# Designing a minibinder against a Rubrobacter PTS subunit IIB

The target is the PTS system mannose/fructose/N-acetylgalactosamine-transporter subunit IIB from Rubrobacter.

Target sequence: MPVRHVRIDERLIHGQVTVRWTREVGADLILVANDEVAADEMQKMLLPLSAPSGVKTEIVTVEEAAESLKSGEASRRRTFLIVKRPADVIRLLDSGVQIEEINVGNMSHREGSKQVKRSVSVTPEDVEAFRELDRRGVRMTARMMPEEGFKSFMEYLPGVAG

Starting binder: HEMTEEERRIKEVIDQALELAVAAQERGDEKYMLELLEAVEEIPGLSPEVKERLKREIEEIRRRR

Predicted starting complex, target first:
């Protein structure tokens, strides 16, 4: 069963954003794939509390997510996949997970980042990762909420307006 | 005053728990509020003092009218 939605969201599971997307895509599993979060016992206890009722939450490493998406629980569920960074998506692709489209939802300000859209700030490393995803044919939207239009995320990156 | 990485993580956890409490209060979900109070007690890595303070703040939110 293909993944229903892939979203980059540095806040992971939060508020009405997650509830609305979970309902929009009809997910019964939220799979969070990120090595740092998978090792963070505080976040692993709290993040599931932010998920809608009736939706299972799993917080795992990128490697564990790849195995689950290819042949495990996530392959048998209507999965909403959330990652923190575009590099997490590249690692999933390198592990053989099929991803054709991602939604760039939220990326917080960090040292060395530049804001390219409301709620989206990217480092040079993030830009390179997005360019790599584009070269691989991954379609990228930039929608905080499901009601937003389907403008390509690549239109927001430095050097695209030329 | 720069926060340490541990202080930042703890602040994020506290803020997240309080956001959950506010949302639960706004929808009148008393069962969820009680589950949240139990979960706070079990959060690994929080000192007893922080847990107690967080529980008091959640109780204040729960009792609002």
């Amino acid at each position: 069963m293909p993944v229903r939605h892939v979203r980059i969201d540095e806040r992971l599971i939060h508020g009405q954003v997650t509830v609305r997307w979970t309902r929009e895509v009809g997910a019964d599993l939220i799979l969070v794939a990120n090595d740092e979060v998978a090792a963070d016992e505080m976040q692993k206890m709290l993040l599931p509390l932010s998920a809608p009722s009736g939706v299972k939450t799993e917080i795992v490493t990128v490697e564990e997510a790849a195995e689950s998406l290819k042949s495990g629980e996530a392959s048998r569920r209507r999965t909403f996949l959330i990652v923190k960074r575009p590099a997490d998506v590249i690692r999933l692709l390198d592990s053989g997970v099929q991803i054709e489209e991602i939604n760039v939802g939220n990326m917080s300000h960090r040292e060395g980042s530049k804001q390219v859209k409301r709620s989206v700030s990217v480092t040079p490393e993030d830009v390179e990762a997005f360019r790599e995803l584009d070269r691989r044919g991954v379609r990228m939207t930039a929608r905080m909420m499901p009601e937003e239009g389907f403008k390509s995320f690549m239109e927001y990156l430095p050097g695209v307006a030329g | 005053h720069e926060m340490t990485e541990e202080e930042r993580r703890i602040k994020e956890v506290i803020d997240q728990a309080l956001e959950l409490a506010v949302a639960a209060q706004e929808r009148g979900d008393e069962k969820y509020m009680l589950e949240l109070l139990e979960a706070v007690e079990e959060i690994p890595g929080l000192s007893p003092e922080v847990k107690e303070r967080l529980k008091r703040e959640i109780e204040e939110i729960r009792r609002r009218r």

All structures and binding effects described here are computed predictions, not laboratory measurements.

1. What is your call on Y32L, in the binder's second helix: keep, cut or indifferent? Keep, as predicted binding improves. The starting design has no reliable placement on the target, whereas this one settles with L32 against target L49. Leucine may fit that hydrophobic neighbour better than the larger, more polar tyrosine. This design becomes the incumbent, the best so far and the base for further mutations.

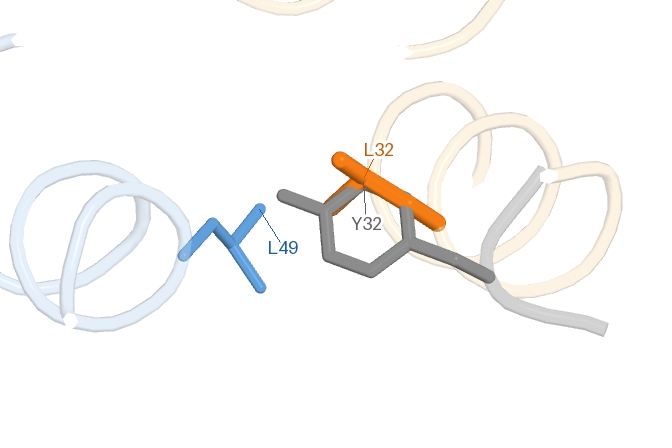
Y32L beside target L49, with the old side chain gray, the new one orange and the target's residues blue. Throughout, dashed lines are the polar contacts of just the one model drawn; only those that persist from model to model count as bonds in the text.

2. Imagine the incumbent with only E35M added, also in the second helix: how would its affinity compare? It is predicted to be lower. E35 grazes target L49 and methionine packs against it, but the binder shifts and its Q16 loses a hydrogen bond to the backbone of target I13. The local gain apparently cannot pay for that disturbance.

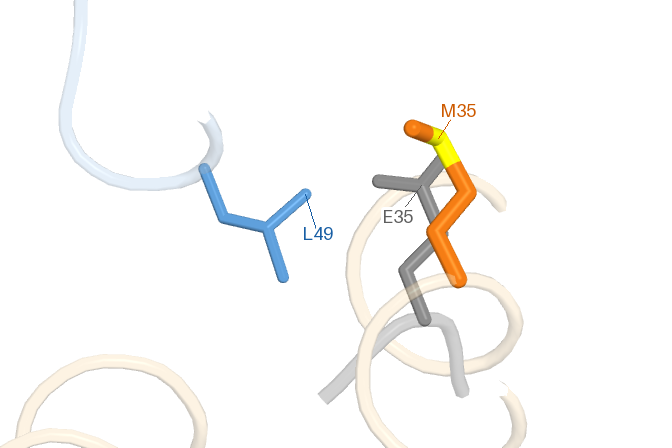
E35M beside target L49.

3. If we introduce L32Y with I43A, in the loop after the second helix, should the binder improve? No, expect a steep decline. In the incumbent, L32 meets target L49 and I43 meets target M42 and L46; the variant has no dependable placement. Restoring tyrosine could explain that alone, so alanine's share is unknown.

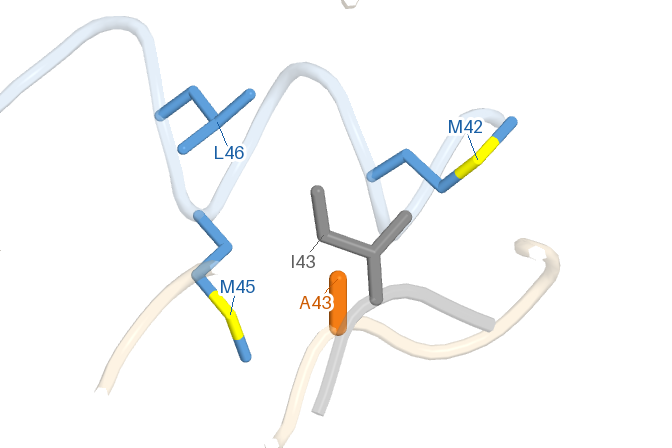
I43A with target M42, M45 and L46.

4. Would you expect V13T, in the first helix, plus I43L to destabilise the complex? Yes, it is predicted to be less stable. Both original residues rest against target M42, and the new design's position is uncertain. Threonine's hydroxyl may suit that nonpolar contact poorly, but this pair cannot separate the two effects.

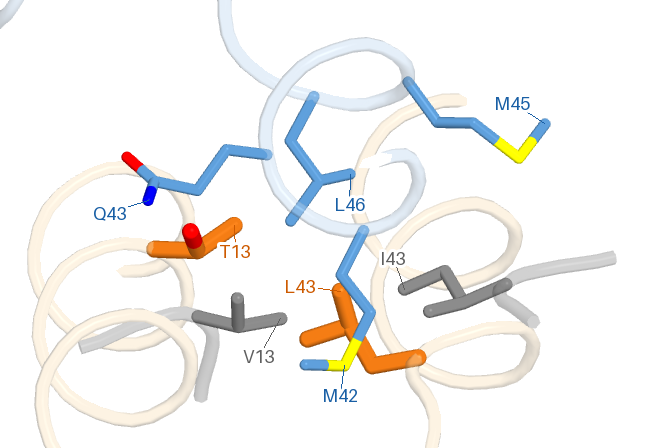
V13T and I43L laid onto the incumbent's pose, with target M42, Q43, M45 and L46.

5. Frankly, is V13A bad news for binding? Yes, predicted binding suffers badly. Valine packs against target M42, and with alanine no convincing arrangement emerges. Together with design 4, this suggests that binder position 13 needs both bulk and a nonpolar surface.

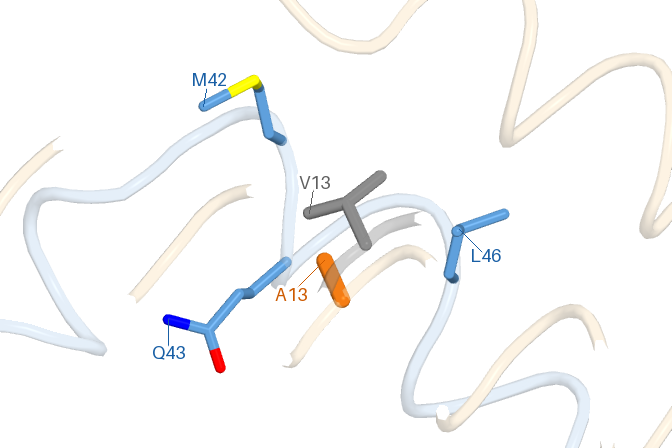
V13A laid onto the incumbent's pose, with target M42, Q43 and L46.

6. Which way does affinity move with R8L and L20V, both in the first helix? Sharply downward, in the prediction. R8 lies near the similarly charged target K84, while L20 touches target L49 and S50. The variant has no clear docking position. Valine's shorter reach may outweigh any relief from repulsion, though neither mutation is tested alone.

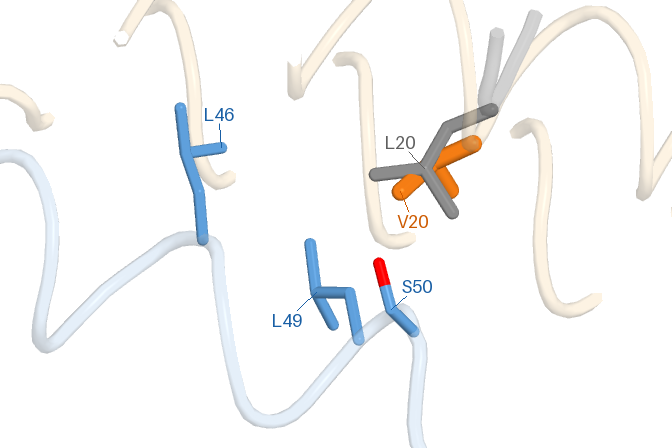
L20V with target L46, L49 and S50.

7. How would you call R8Q with R9M: keep, cut or indifferent? Cut, as modelled binding worsens. Glutamine removes the positive charge near target K84, but methionine cannot replace R9's salt bridge to target D40. R9 also touches target M42. Losing the bridge is a plausible, unproven reason why the binder no longer settles into place.

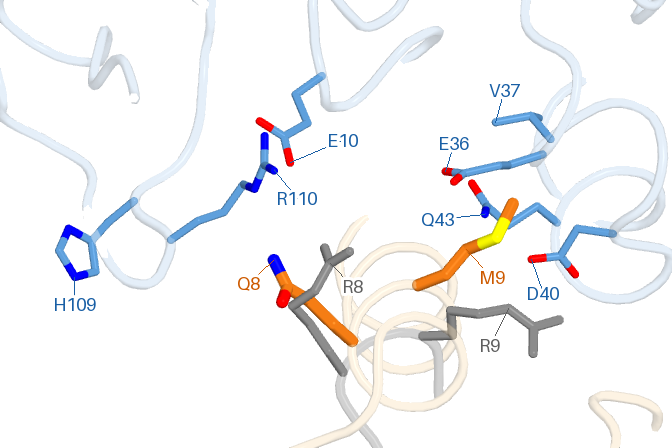
R8Q and R9M laid onto the incumbent's pose, with target residues including D40 and Q43.

8. Picture a design differing from the incumbent only by Q16M, in the first helix: how does its affinity compare? It is predicted to be higher. Glutamine hydrogen-bonds to target S50 and the I13 backbone. Methionine gives up those bonds but retains the packing against target L46 and L47, while binder L36 gains contact with target L49. A nonpolar chain seems to suit these leucines better, and Q16M carries forward.

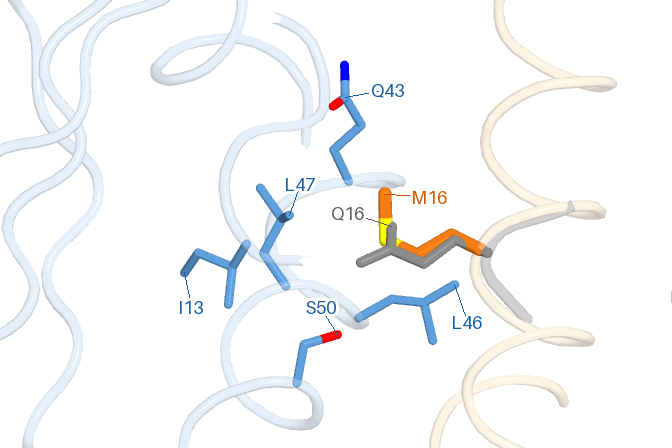
Q16M with target I13, Q43, L46, L47 and S50.

9. Should we expect improvement from G45M in the loop? No, expect a large decline. Glycine only brushes target M42, and with methionine the binder's placement becomes unreliable. So slight a contact explains little; perhaps the loop needs glycine's backbone freedom.

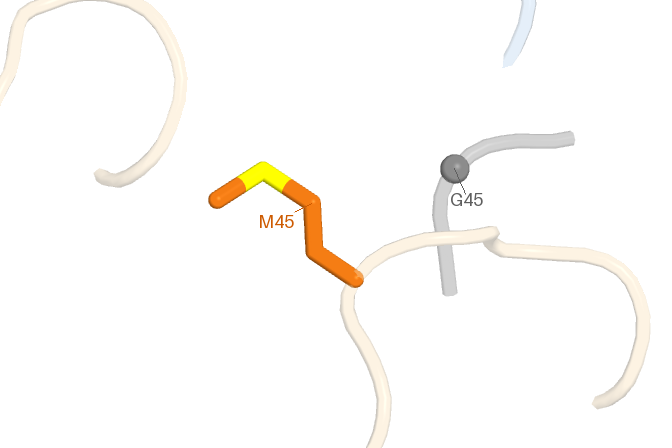
G45M laid onto the incumbent's pose, with no target residue near enough to draw.

10. Would L20I destabilise the complex? No, it is predicted to stabilise it. Leucine touches target L49 and S50, whereas isoleucine touches target L46 and L49. Branching nearer the backbone may turn the same bulk from a polar serine toward the hydrophobic patch. L20I joins the incumbent.

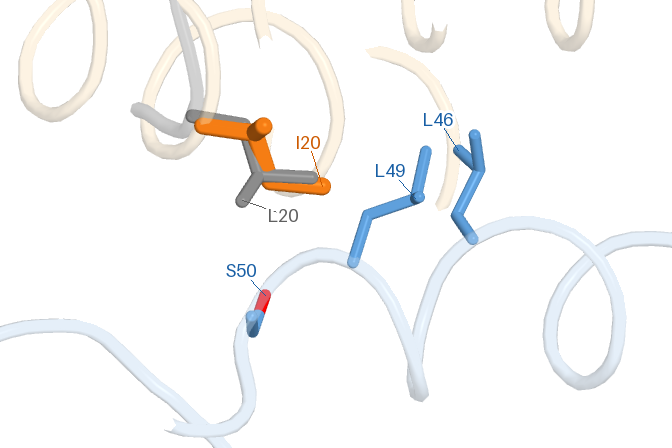
L20I with target L46, L49 and S50.

11. Plainly put, is L46W in the binder's loop bad news? Yes, computed binding suffers greatly. Tryptophan packs against target M42, which leucine only skims. However, binder E42, I43 and P44 lose their respective contacts with target M45, L46 and E41, suggesting that the big ring displaces its neighbours.

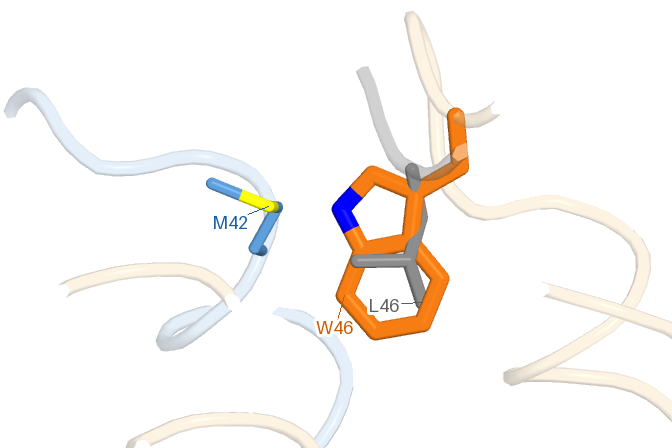
Binder L46W beside target M42.

12. In which direction does A17F, in the first helix, move affinity? Far downward, according to the prediction. Alanine lightly touches target L46, and phenylalanine leaves the binder without a well-defined placement. There is probably no room here for a ring.

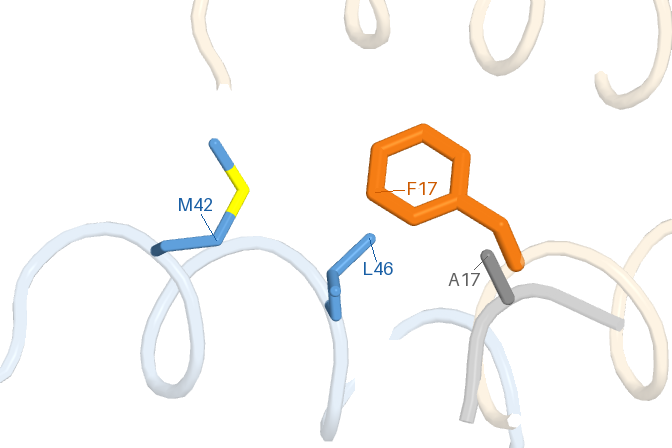
A17F with target M42 and L46.

13. Keep, cut or indifferent: what about E26Q in the first helix with L36A in the second? Cut, since predicted binding weakens. Position 26 makes no consistent target contact either way. Alanine loses L36's packing against target L49, the binder shifts, and its P44 leaves target E41. L36A is therefore the likelier cause, though it is not isolated.

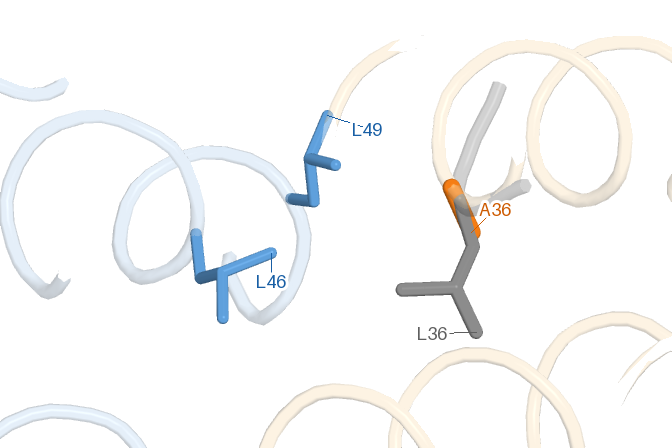
L36A with target L46 and L49.

14. Suppose the only change is E12W, in the first helix: how would affinity compare? It is predicted to be roughly unchanged. Glutamate has no lasting target contact, while tryptophan reaches target Q43 and L47. Binder V13 gains target L46, but binder M16 loses target L47. The gains and the loss may cancel, and the incumbent stays.

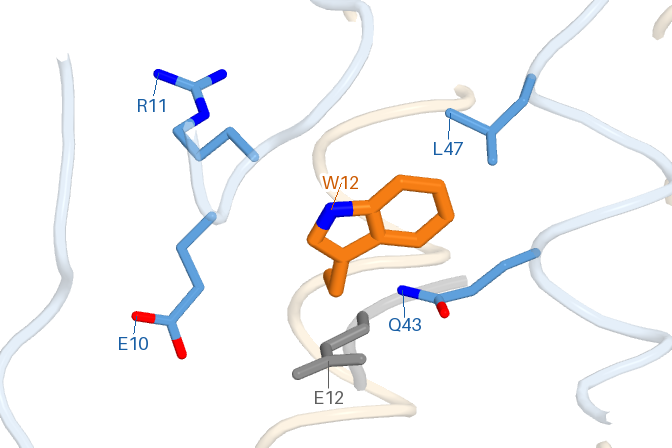
E12W with target E10, R11, Q43 and L47.

15. If we put A39F into the second helix, should binding improve? No, expect a severe drop. Alanine sits lightly against target M45, L46 and L49. Phenylalanine presses on target M45 and L49, but binder E42 loses its own contact with that methionine. The ring may act as a wedge.

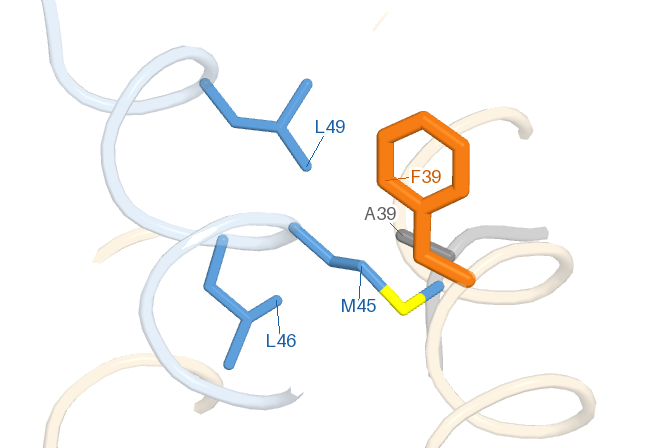
A39F with target M45, L46 and L49.

16. Do you expect L36I with I43W to destabilise the complex? Yes, modelled stability falls steeply. Position 36 still meets target L49, but position 43 loses target L46 and keeps only M42. Binder V13 gains target Q43, while binder E42 and P44 lose target M45 and E41. Crowding in the loop is plausible, although L36I may contribute.

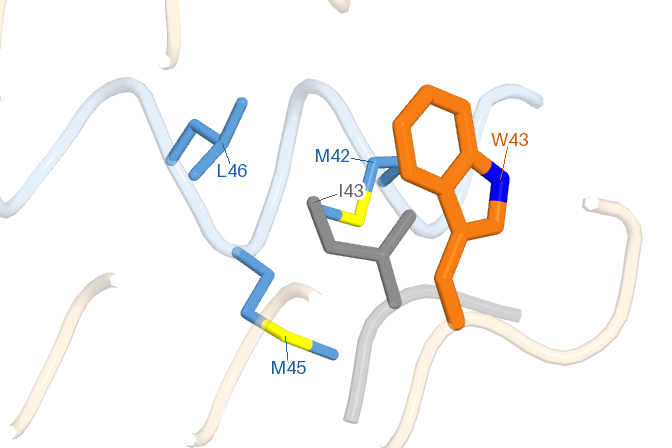
I43W with target M42, M45 and L46.

17. Honestly, is E12R with I43L bad news for binding? No, good news: predicted binding rises, and both mutations carry forward. L43 adds target M45 to the M42 and L46 contacts that isoleucine makes. Binder R9 gains packing against target D40, binder P44 moves from target E41 to M42, and binder E42 loses target M45. Position 12, previously disengaged, now puts a like charge near target K84, which does not explain a gain. Leucine may be the benefit, with V13T the liability in design 4, but neither pair proves it.

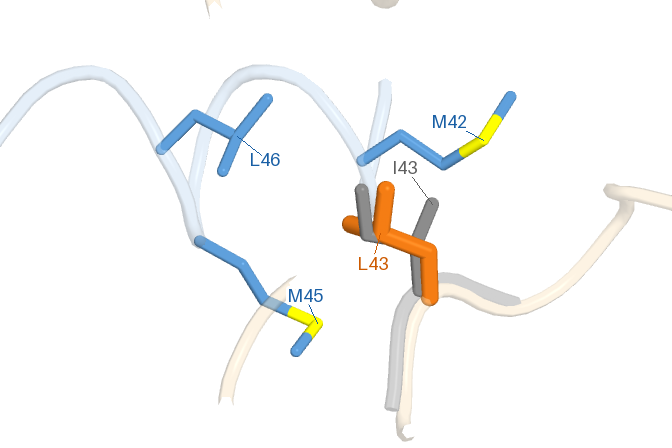
I43L with target M42, M45 and L46.

Design 17 is the overall best, combining E12R, Q16M, L20I, Y32L and I43L. It has a confidently modelled interface and is predicted to bind far better than the start.

Final binder: HEMTEEERRIKRVIDMALEIAVAAQERGDEKLMLELLEAVEELPGLSPEVKERLKREIEEIRRRR

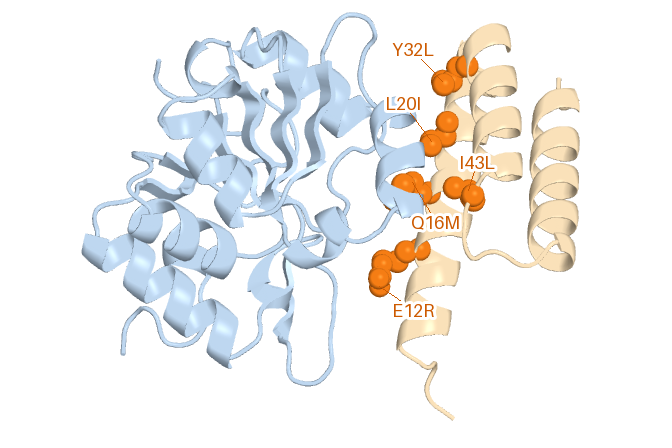
The final complex, with the target pale blue, the binder pale orange and side chains that differ from the start as orange spheres.

The predictions favor medium-sized nonpolar side chains along the target's helical patch of M42, M45, L46, L47 and L49. Binder V13, M16 and I20 supply them from the first helix, L32 and L36 from the second, and L43 from the loop, where binder P44 and L46 also cover target M42. Opposite charges border this patch, with binder R9 bridging to target D40 and binder E19 to target R11.

The predictions also favor keeping binder A17, A39 and G45 small. They argue against shrinking V13, placing methionine at 35 or placing tryptophan at 46. Less certainly, because those mutations come in pairs, they discourage removing R9, shortening 20 or 36, and putting tryptophan at 43. Extra hydrophobic contact appears worthwhile only when it fits with the packing around it.